Target, a winged helix-turn-helix transcriptional regulator from Hyphomicrobiales: MAGQLNALAHPARLEILRHLSAAGCCCCKDVVETLDLAQSTVSQHLKILVAAGLVRYAPDRQRSRYEIDRRAVANLARSVTGFLDGCCAGGPCGSP

Starting binder, a nanobody numbered sequentially along its chain: QVQLQESGGGSVQPGGSLTLSCAASGYTSDIFAYGWFRQAPGKENEGVAAIVVTNGSTTYADSVKGRFTISRDNAKDTVYLRMNSLKPEDTAIYYCASDDLDGGEDGGFDYWGQGTQVTVSS

Predicted structure:
Amino acid sequence: MAGQLNALAHPARLEILRHLSAAGCCCCKDVVETLDLAQSTVSQHLKILVAAGLVRYAPDRQRSRYEIDRRAVANLARSVTGFLDGCCAGGPCGSP
Amino acid sequence: QVQLQESGGGSVQPGGSLTLSCAASGYTSDIFAYGWFRQAPGKENEGVAAIVVTNGSTTYADSVKGRFTISRDNAKDTVYLRMNSLKPEDTAIYYCASDDLDGGEDGGFDYWGQGTQVTVSS
């Protein structure tokens, strides 16, 4: 959980996930054209997301393809919600 | 610089098995992922399998799923491709390649081996 949240703690990585979610699978160049960032910067962000298990990585001829891991993202969402709900579940002391 | 050397290629009958090895040397600390690719005569290069170094996740081309397994020895800079249930269609030159953390200029695999021949024929 914490490693995946750390991977999301960057505006560019959030926007990359939004783009991948809408587009399906993309190569690095498709993402670069959308985000107005250098290709090396986008590639580094994508690899951070892959290392955290939020994006899948596949070979495609001589290129790399990236695809959002929807199950992993859904599992993270559930874990975060459950953790935060648990933090908020305590009632006032001695109250009904 | 990274240097990749494939080995383990050869000839095998249909239904046979081979295991390819890829030894990495040089500046290997920045490698993000390894991939296996293949090229049959007169055909385009095809991605076969990849393994991500940091988390060990693997991916496969649909044509080899369930038959091929990519793995990596954590103590060595060596990647393997175990190929089972080989078919004549698997005949190709197999290349090992690496993708660096820097992402390279193309956002693809930056370093390539010289290839090893796999031939599947009766």
């Amino acid at each position: 959980m914490a490693g995946q949240l750390n991977a999301l703690a960057h505006p560019a990585r959030l926007e990359i996930l939004r783009h991948l979610s809408a587009a399906g699978c993309c190569c690095c160049k498709d993402v670069v054209e959308t985000l107005d960032l250098a290709q090396s910067t986008v590639s580094q962000h994508l690899k951070i997301l892959v290392a955290a298990g939020l994006v899948r990585y596949a070979p495609d001829r001589q290129r790399s393809r990236y695809e959002i891991d929807r199950r992993a993202v859904a599992n993270l969402a559930r874990s975060v919600t459950g953790f935060l709900d648990g933090c908020c579940a305590g009632g006032p002391c001695g109250s009904p | 610089q990274v240097q990749l050397q494939e080995s383990g290629g050869g000839s095998v009958q249909p239904g046979g098995s081979l295991t390819l090895s890829c030894a990495a040397s040089g500046y290997t600390s920045d490698i993000f992922a390894y991939g296996w690719f293949r090229q049959a005569p007169g055909k385009e290069n095809e991605g076969v399998a990849a393994i991500v170094v940091t988390n060990g996740s693997t991916t496969y081309a649909d044509s080899v799923k369930g038959r091929f397994t990519i793995s990596r020895d954590n103590a060595k800079d060596t990647v393997y491709l175990r190929m089972n249930s080989l078919k004549p269609e698997d005949t190709a030159i197999y290349y090992c390649a690496s993708d660096d953390l820097d992402g390279g200029e193309d956002g693809g695999f930056d370093y390539w081996g010289q290839g090893t021949q796999v031939t599947v024929s009766s």

The site spans target helix residues, including Q39, S43, K47, V50 and A51, strand residues Y57, A58 and Y66, and the loop from P59 to S64. All structures and binding effects here are computed, not measured, and may be mistaken. Each design modifies the incumbent, the best binder so far, and is compared with it.

## Design 1

Problem: Is the binder predicted to bind better or worse after F32A and G107Y?

Solution: Far worse. In CDR1, F32 packs against target K47, V50 and Y57, while G107 in CDR3 only grazes the target. Losing the phenylalanine ring may be costly, but the variant has no reliable modelled pose to separate the two effects.

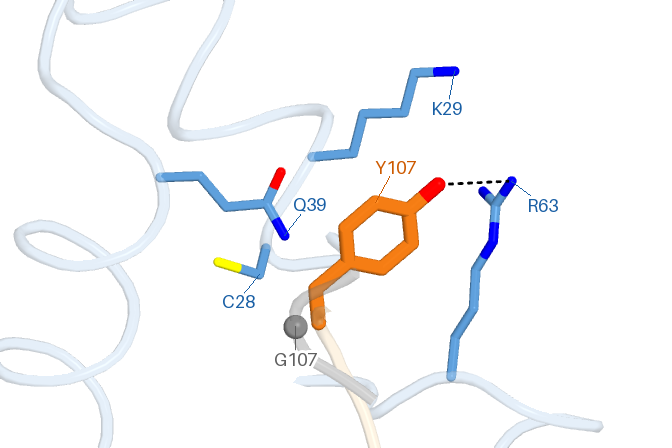
G107Y near target C28, K29, Q39 and R63, with the old side chain gray, the new orange and target residues blue. Here and below, any dashes link polar atoms that lie close in one sampled model; only those that persist from model to model count as bonds in the text.

## Design 2

Problem: Plainly, is D99A expected to help or harm binding?

Solution: Harm. D99 in CDR3 forms a salt bridge with target K47 and hydrogen bonds with Y57 and S64. The new pose is uncertain, but alanine's methyl group can supply none of these bonds.

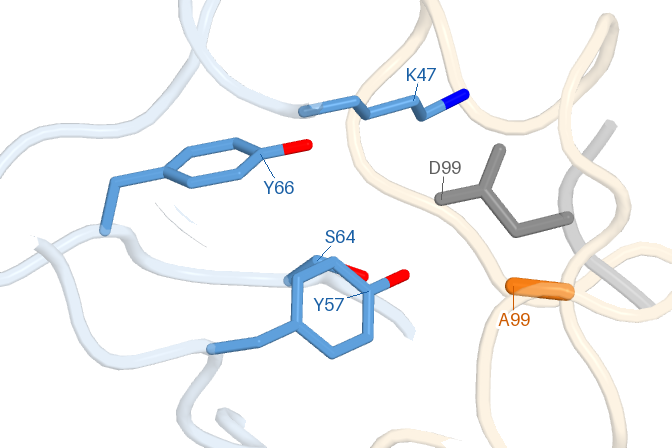
D99A with target K47, Y57, S64 and Y66.

## Design 3

Problem: Is the variant with V52T, T54I, D102T and E105D predicted to be the better binder?

Solution: No, predicted worse. V52 in CDR2 rests on target V50 and Y57, where threonine's hydroxyl may fit poorly. The backbone of E105 bonds to target Q39, and binder T54 and D102 are peripheral. With no dependable pose, the cause stays open.

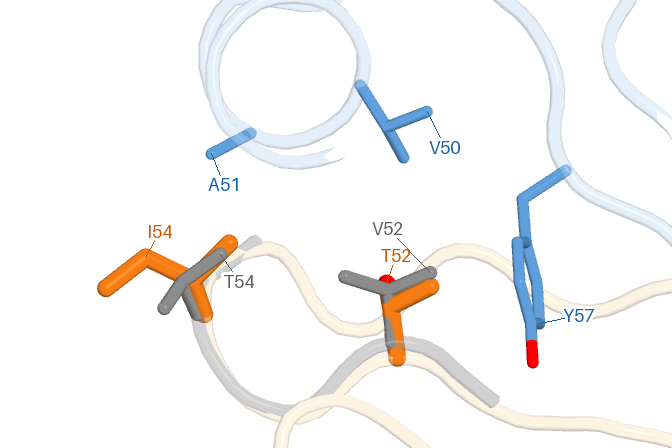
V52T and T54I with target V50, A51 and Y57.

## Design 4

Problem: Would N55V with G103L make a stronger or weaker candidate?

Solution: Weaker, the prediction suggests. N55 in CDR2 hydrogen-bonds to the backbone of target V50 and A51, which a valine side chain cannot do. Leucine also adds bulk where G103 skims target S43 and K47. Either could matter, and the pose is unresolved.

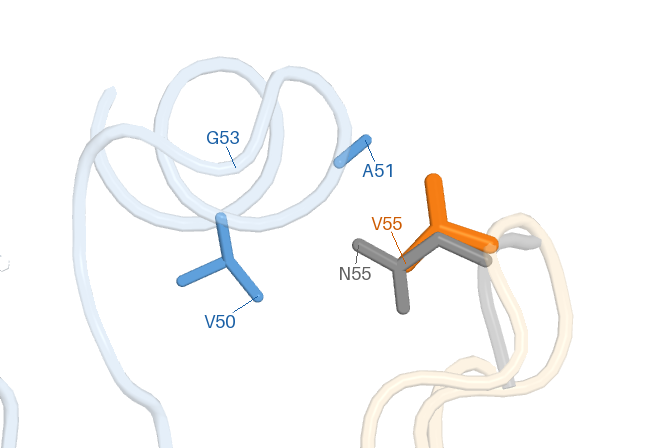
N55V with target V50, A51 and G53.

## Design 5

Problem: Should predicted binding be better or worse after V52T, T58P, D102V and D106G?

Solution: Worse, apparently, and without a trustworthy pose. The nonpolar contact at binder position 52 again turns polar. Proline might distort CDR2, and glycine might loosen CDR3 where the D106 backbone bonds to target Q39 and R63.

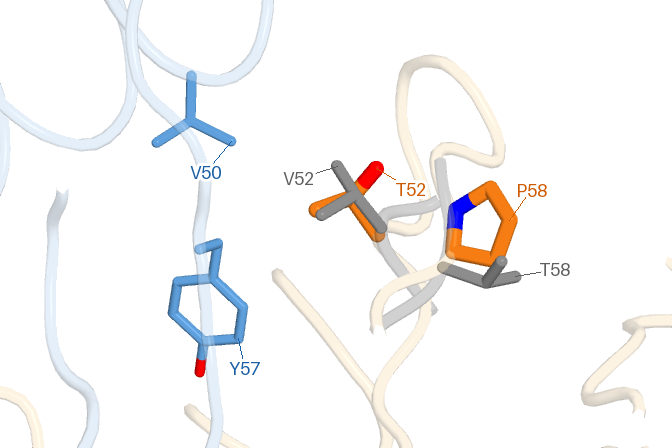
V52T and T58P with target V50 and Y57.

## Design 6

Problem: Do L101W and F109I help or harm predicted binding?

Solution: They help, and this becomes the incumbent. In CDR3, L101 hardly reaches the target helix, whereas tryptophan lies against its K47, I48 and A51. I109 gives up the phenylalanine's packing on target Y57, P59 and R63, so the broad indole is the likelier source of the gain.

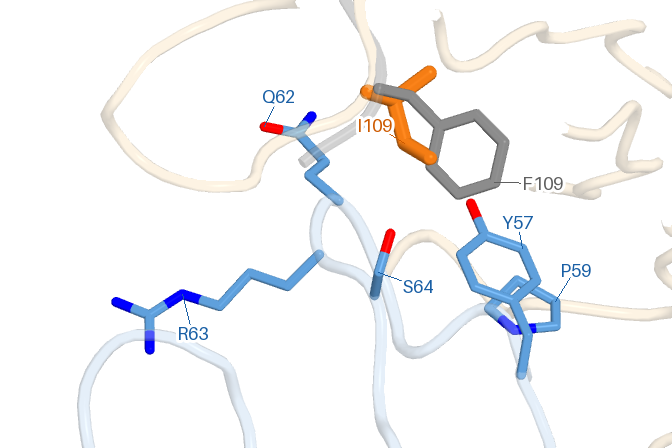
F109I with target Y57, P59, Q62, R63 and S64.

## Design 7

Problem: Do A33F, V52M, E105Q and G108K give a better predicted binder?

Solution: No, a far worse one. Binder A33 and V52 both sit against target Y57, so larger side chains may crowd it. Lysine brings bulk and charge near target Q62. No credible pose emerges to test these ideas.

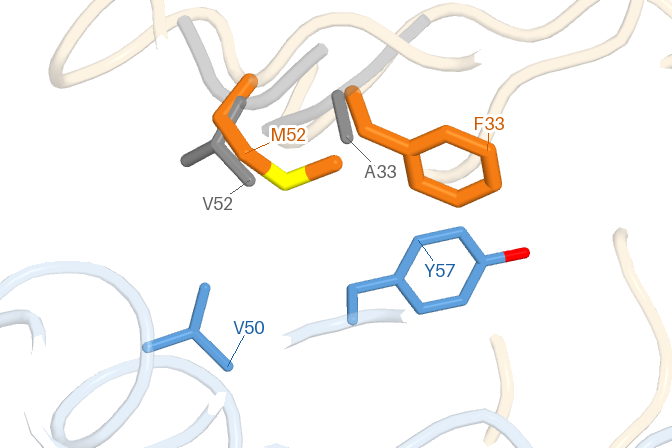
V52M and A33F with target V50 and Y57.

## Design 8

Problem: Would F32T be a stronger or weaker candidate?

Solution: Much weaker, by prediction. The pose is uncertain, but small, polar threonine presumably cannot cover target K47, V50 and Y57 as the ring does. Losing F32 could therefore be enough to explain design 1.

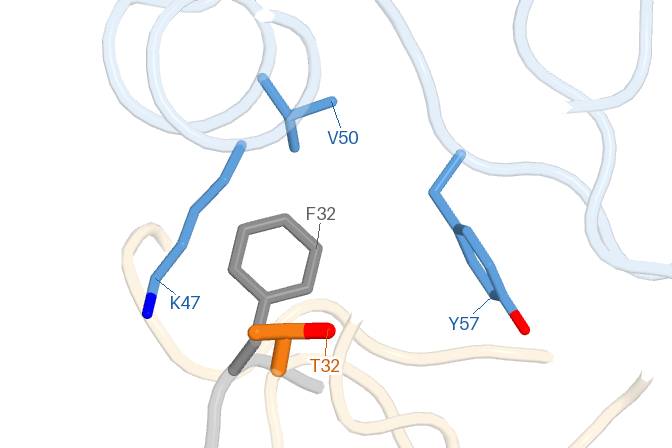
F32T with target K47, V50 and Y57.

## Design 9

Problem: Is binding modelled as better or worse after T59Y and G107F?

Solution: Better, and both carry forward. In CDR2, Y59 trades threonine's hydrogen bond to the target Y57 backbone for packing across A58 and P59. F107 reaches target C28, V32, Q39, V42 and S43, and pairs backbones with S64. Either ring may contribute by burying more surface.

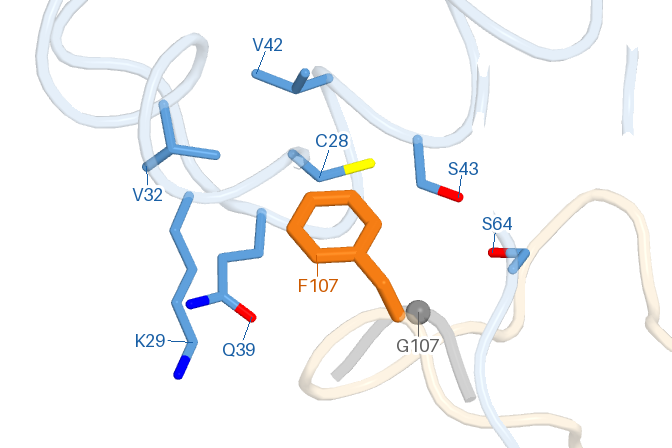
G107F with target C28, K29, V32, Q39, V42, S43 and S64.

## Design 10

Problem: Is D99E likely to help or harm computed binding?

Solution: Help, so E99 joins the incumbent. Glutamate keeps the salt bridge to target K47 and the hydrogen bond to Y57, adding packing on K47 and a bond to S64 that the incumbent lacks. The extra methylene seems to give the acid a better reach, although binder E44 loses its salt bridge to target R61.

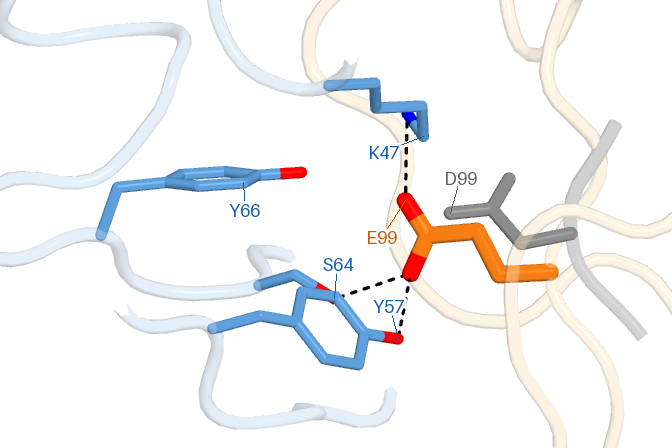
D99E with target K47, Y57, S64 and Y66.

## Design 11

Problem: Is the W101L variant predicted to be the better binder?

Solution: No, predicted worse. Tryptophan covers target K47 and I48, while leucine only brushes K47. This isolated reversal supports a role for the large ring in the gain of design 6.

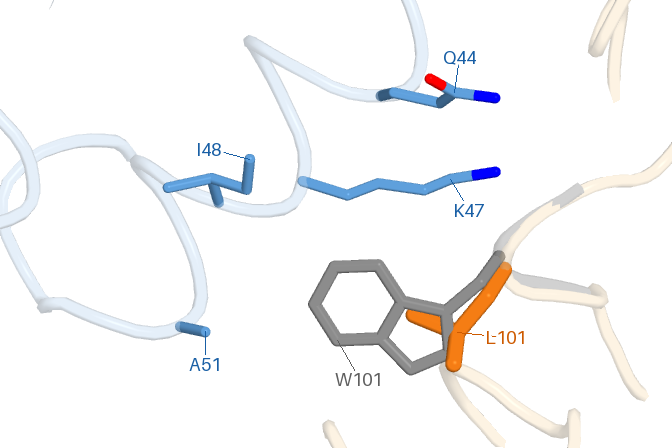
W101L with target Q44, K47, I48 and A51.

## Design 12

Problem: Would D102T make a stronger or weaker candidate?

Solution: Neither; it is predicted to be equivalent, and the incumbent stays. Both side chains merely skim target Q44, so the charge here seems unimportant.

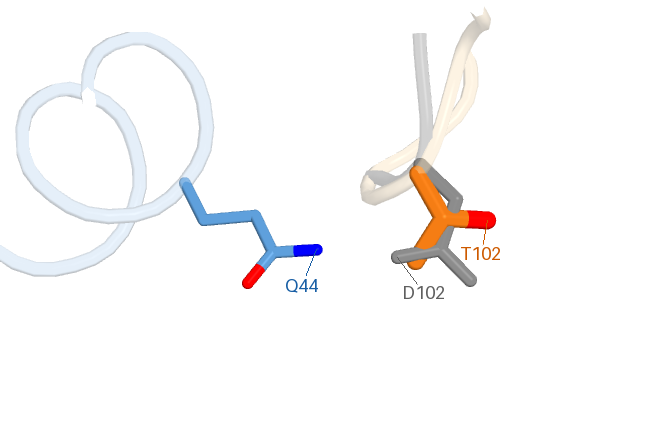
D102T with target Q44.

## Design 13

Problem: Is binding expected to be better or worse after T28I, Y59W, D102T and F107D?

Solution: Better, and all four enter the incumbent. By now F107 is modelled with only faint contact. D107 forms a salt bridge with target K47, hydrogen bonds with S43 and Y66, and backbone bonds with Q62 and S64. W59 keeps the packing on target A58 and P59, while I28 and T102 make no lasting contact. The aspartate's network is a plausible cause, though it is not isolated.

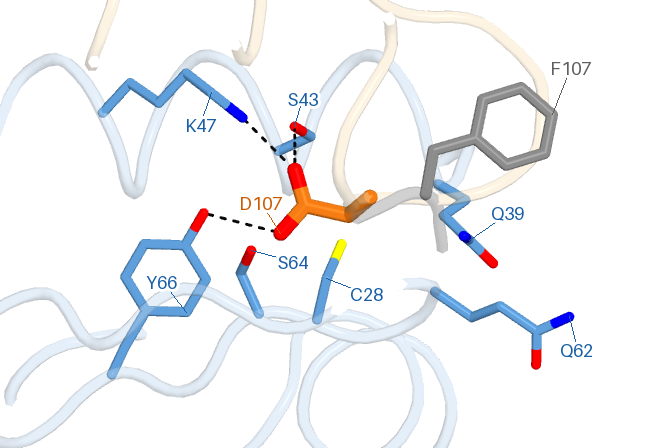
F107D with target C28, Q39, S43, K47, Q62, S64 and Y66.

## Design 14

Problem: In the prediction, do T54I and W59T help or harm?

Solution: They harm. I54 gains packing on target A51, and T59 regains the bond to the Y57 backbone but no longer covers P59. Binder W101 also slips off target I48. A ring at position 59 may be worth more than that hydrogen bond.

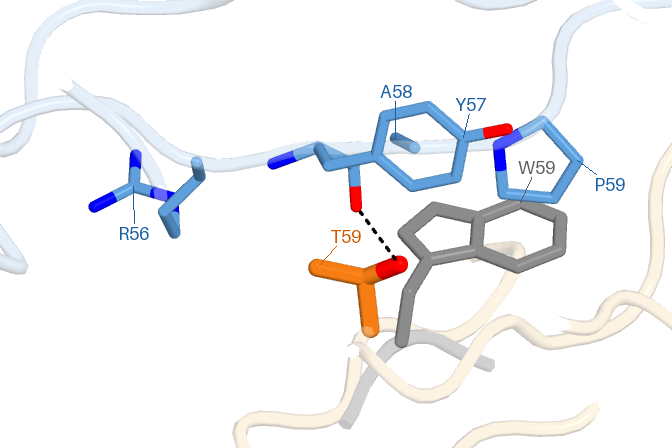
W59T with target R56, Y57, A58 and P59.

## Design 15

Problem: Is the variant with N55Y, E99K, D106S and I109L the better predicted binder?

Solution: No, predicted far worse. K99 loses the salt bridge and hydrogen bonds, and probably repels target K47. Y55 swaps its bonds to the target backbone for packing, S106 leaves target Q62, and L109 loses backbone pairing with D60 and R61. These losses cannot be weighed separately.

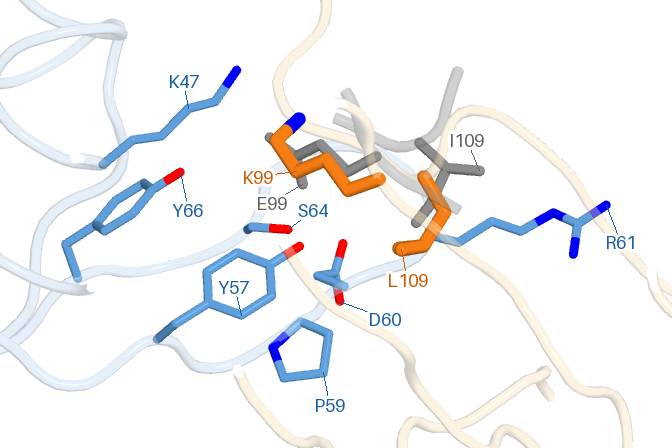
E99K and I109L with target K47, Y57, P59, D60, R61, S64 and Y66.

## Design 16

Problem: Would F32M with A50P be a stronger or weaker candidate?

Solution: Far weaker, it seems from the prediction. Both new residues keep their predecessors' partners, so their own contacts do not explain it. Nearby, binder V52 and E99 lose contacts with target Y57, hinting that flexible methionine or rigid proline unsettles the fit.

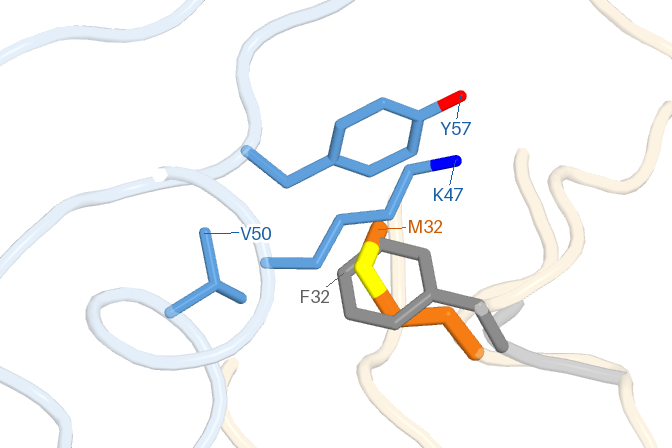
F32M with target K47, V50 and Y57.

## Design 17

Problem: Is predicted binding better or worse after V52T, W59T, E105D and G108D?

Solution: Far worse. T52 loses target Y57, T59 loses A58 and P59, and D105 loses the backbone bond to Q39. D108 sits near less of the target loop than glycine does. The damage may be cumulative.

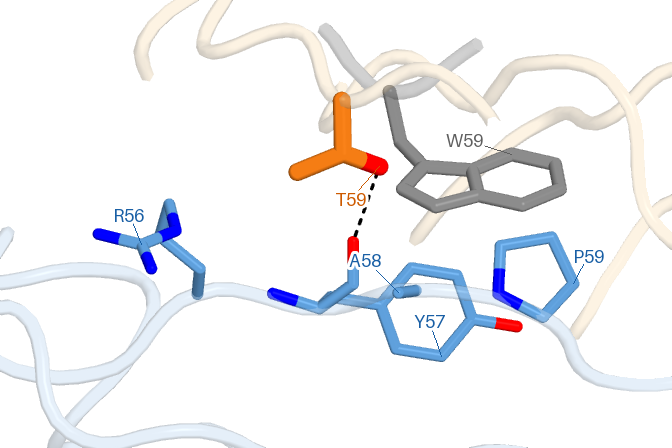
W59T with target R56, Y57, A58 and P59.

## Design 18

Problem: Are W59E and W101T expected to help or harm binding?

Solution: Harm, and greatly. E59 gains a salt bridge with target R56 but leaves P59, and T101 abandons I48 and A51, scarcely reaching K47. The new charge pair apparently cannot offset losing both tryptophans.

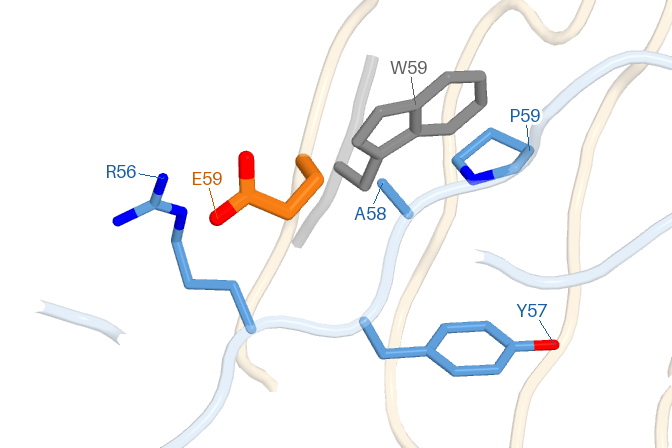
W59E with target R56, Y57, A58 and P59.

## What the target wants

Design 13 is the best overall, with a confidently modelled interface and far better predicted binding than the start. It carries T28I, T59W, D99E, L101W, D102T, G107D and F109I.

Final sequence: QVQLQESGGGSVQPGGSLTLSCAASGYISDIFAYGWFRQAPGKENEGVAAIVVTNGSTWYADSVKGRFTISRDNAKDTVYLRMNSLKPEDTAIYYCASEDWTGGEDDGIDYWGQGTQVTVSS

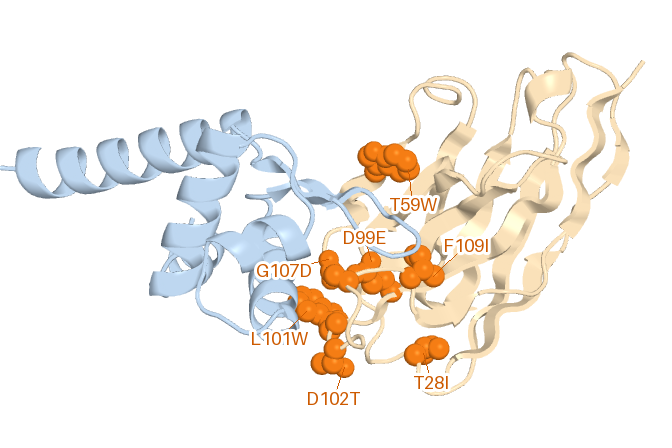
The final complex, target pale blue and binder pale orange, with side chains that differ from the start as orange spheres.

The predictions favor surrounding target K47 with acids and rings. Binder E99 and D107 meet its charge and hydrogen-bond to nearby residues, while F32 and W101 pack against it and the neighbouring helix surface. Single substitutions support phenylalanine at 32, glutamate at 99 and tryptophan at 101.

On evidence from combined substitutions, the predictions also favor an aromatic at binder position 59 over target A58 and P59, compact nonpolar A33, A50 and V52 around target Y57, and N55 bonding to the target backbone. I109 pairs with the target loop through its backbone, and position 102 tolerates aspartate or threonine.

They disfavor shrinking the rings at 32 or 101 and removing the acid at 99. Less certainly, they argue against small or charged residues at 59, threonine at 52, proline in CDR2 and replacing G108.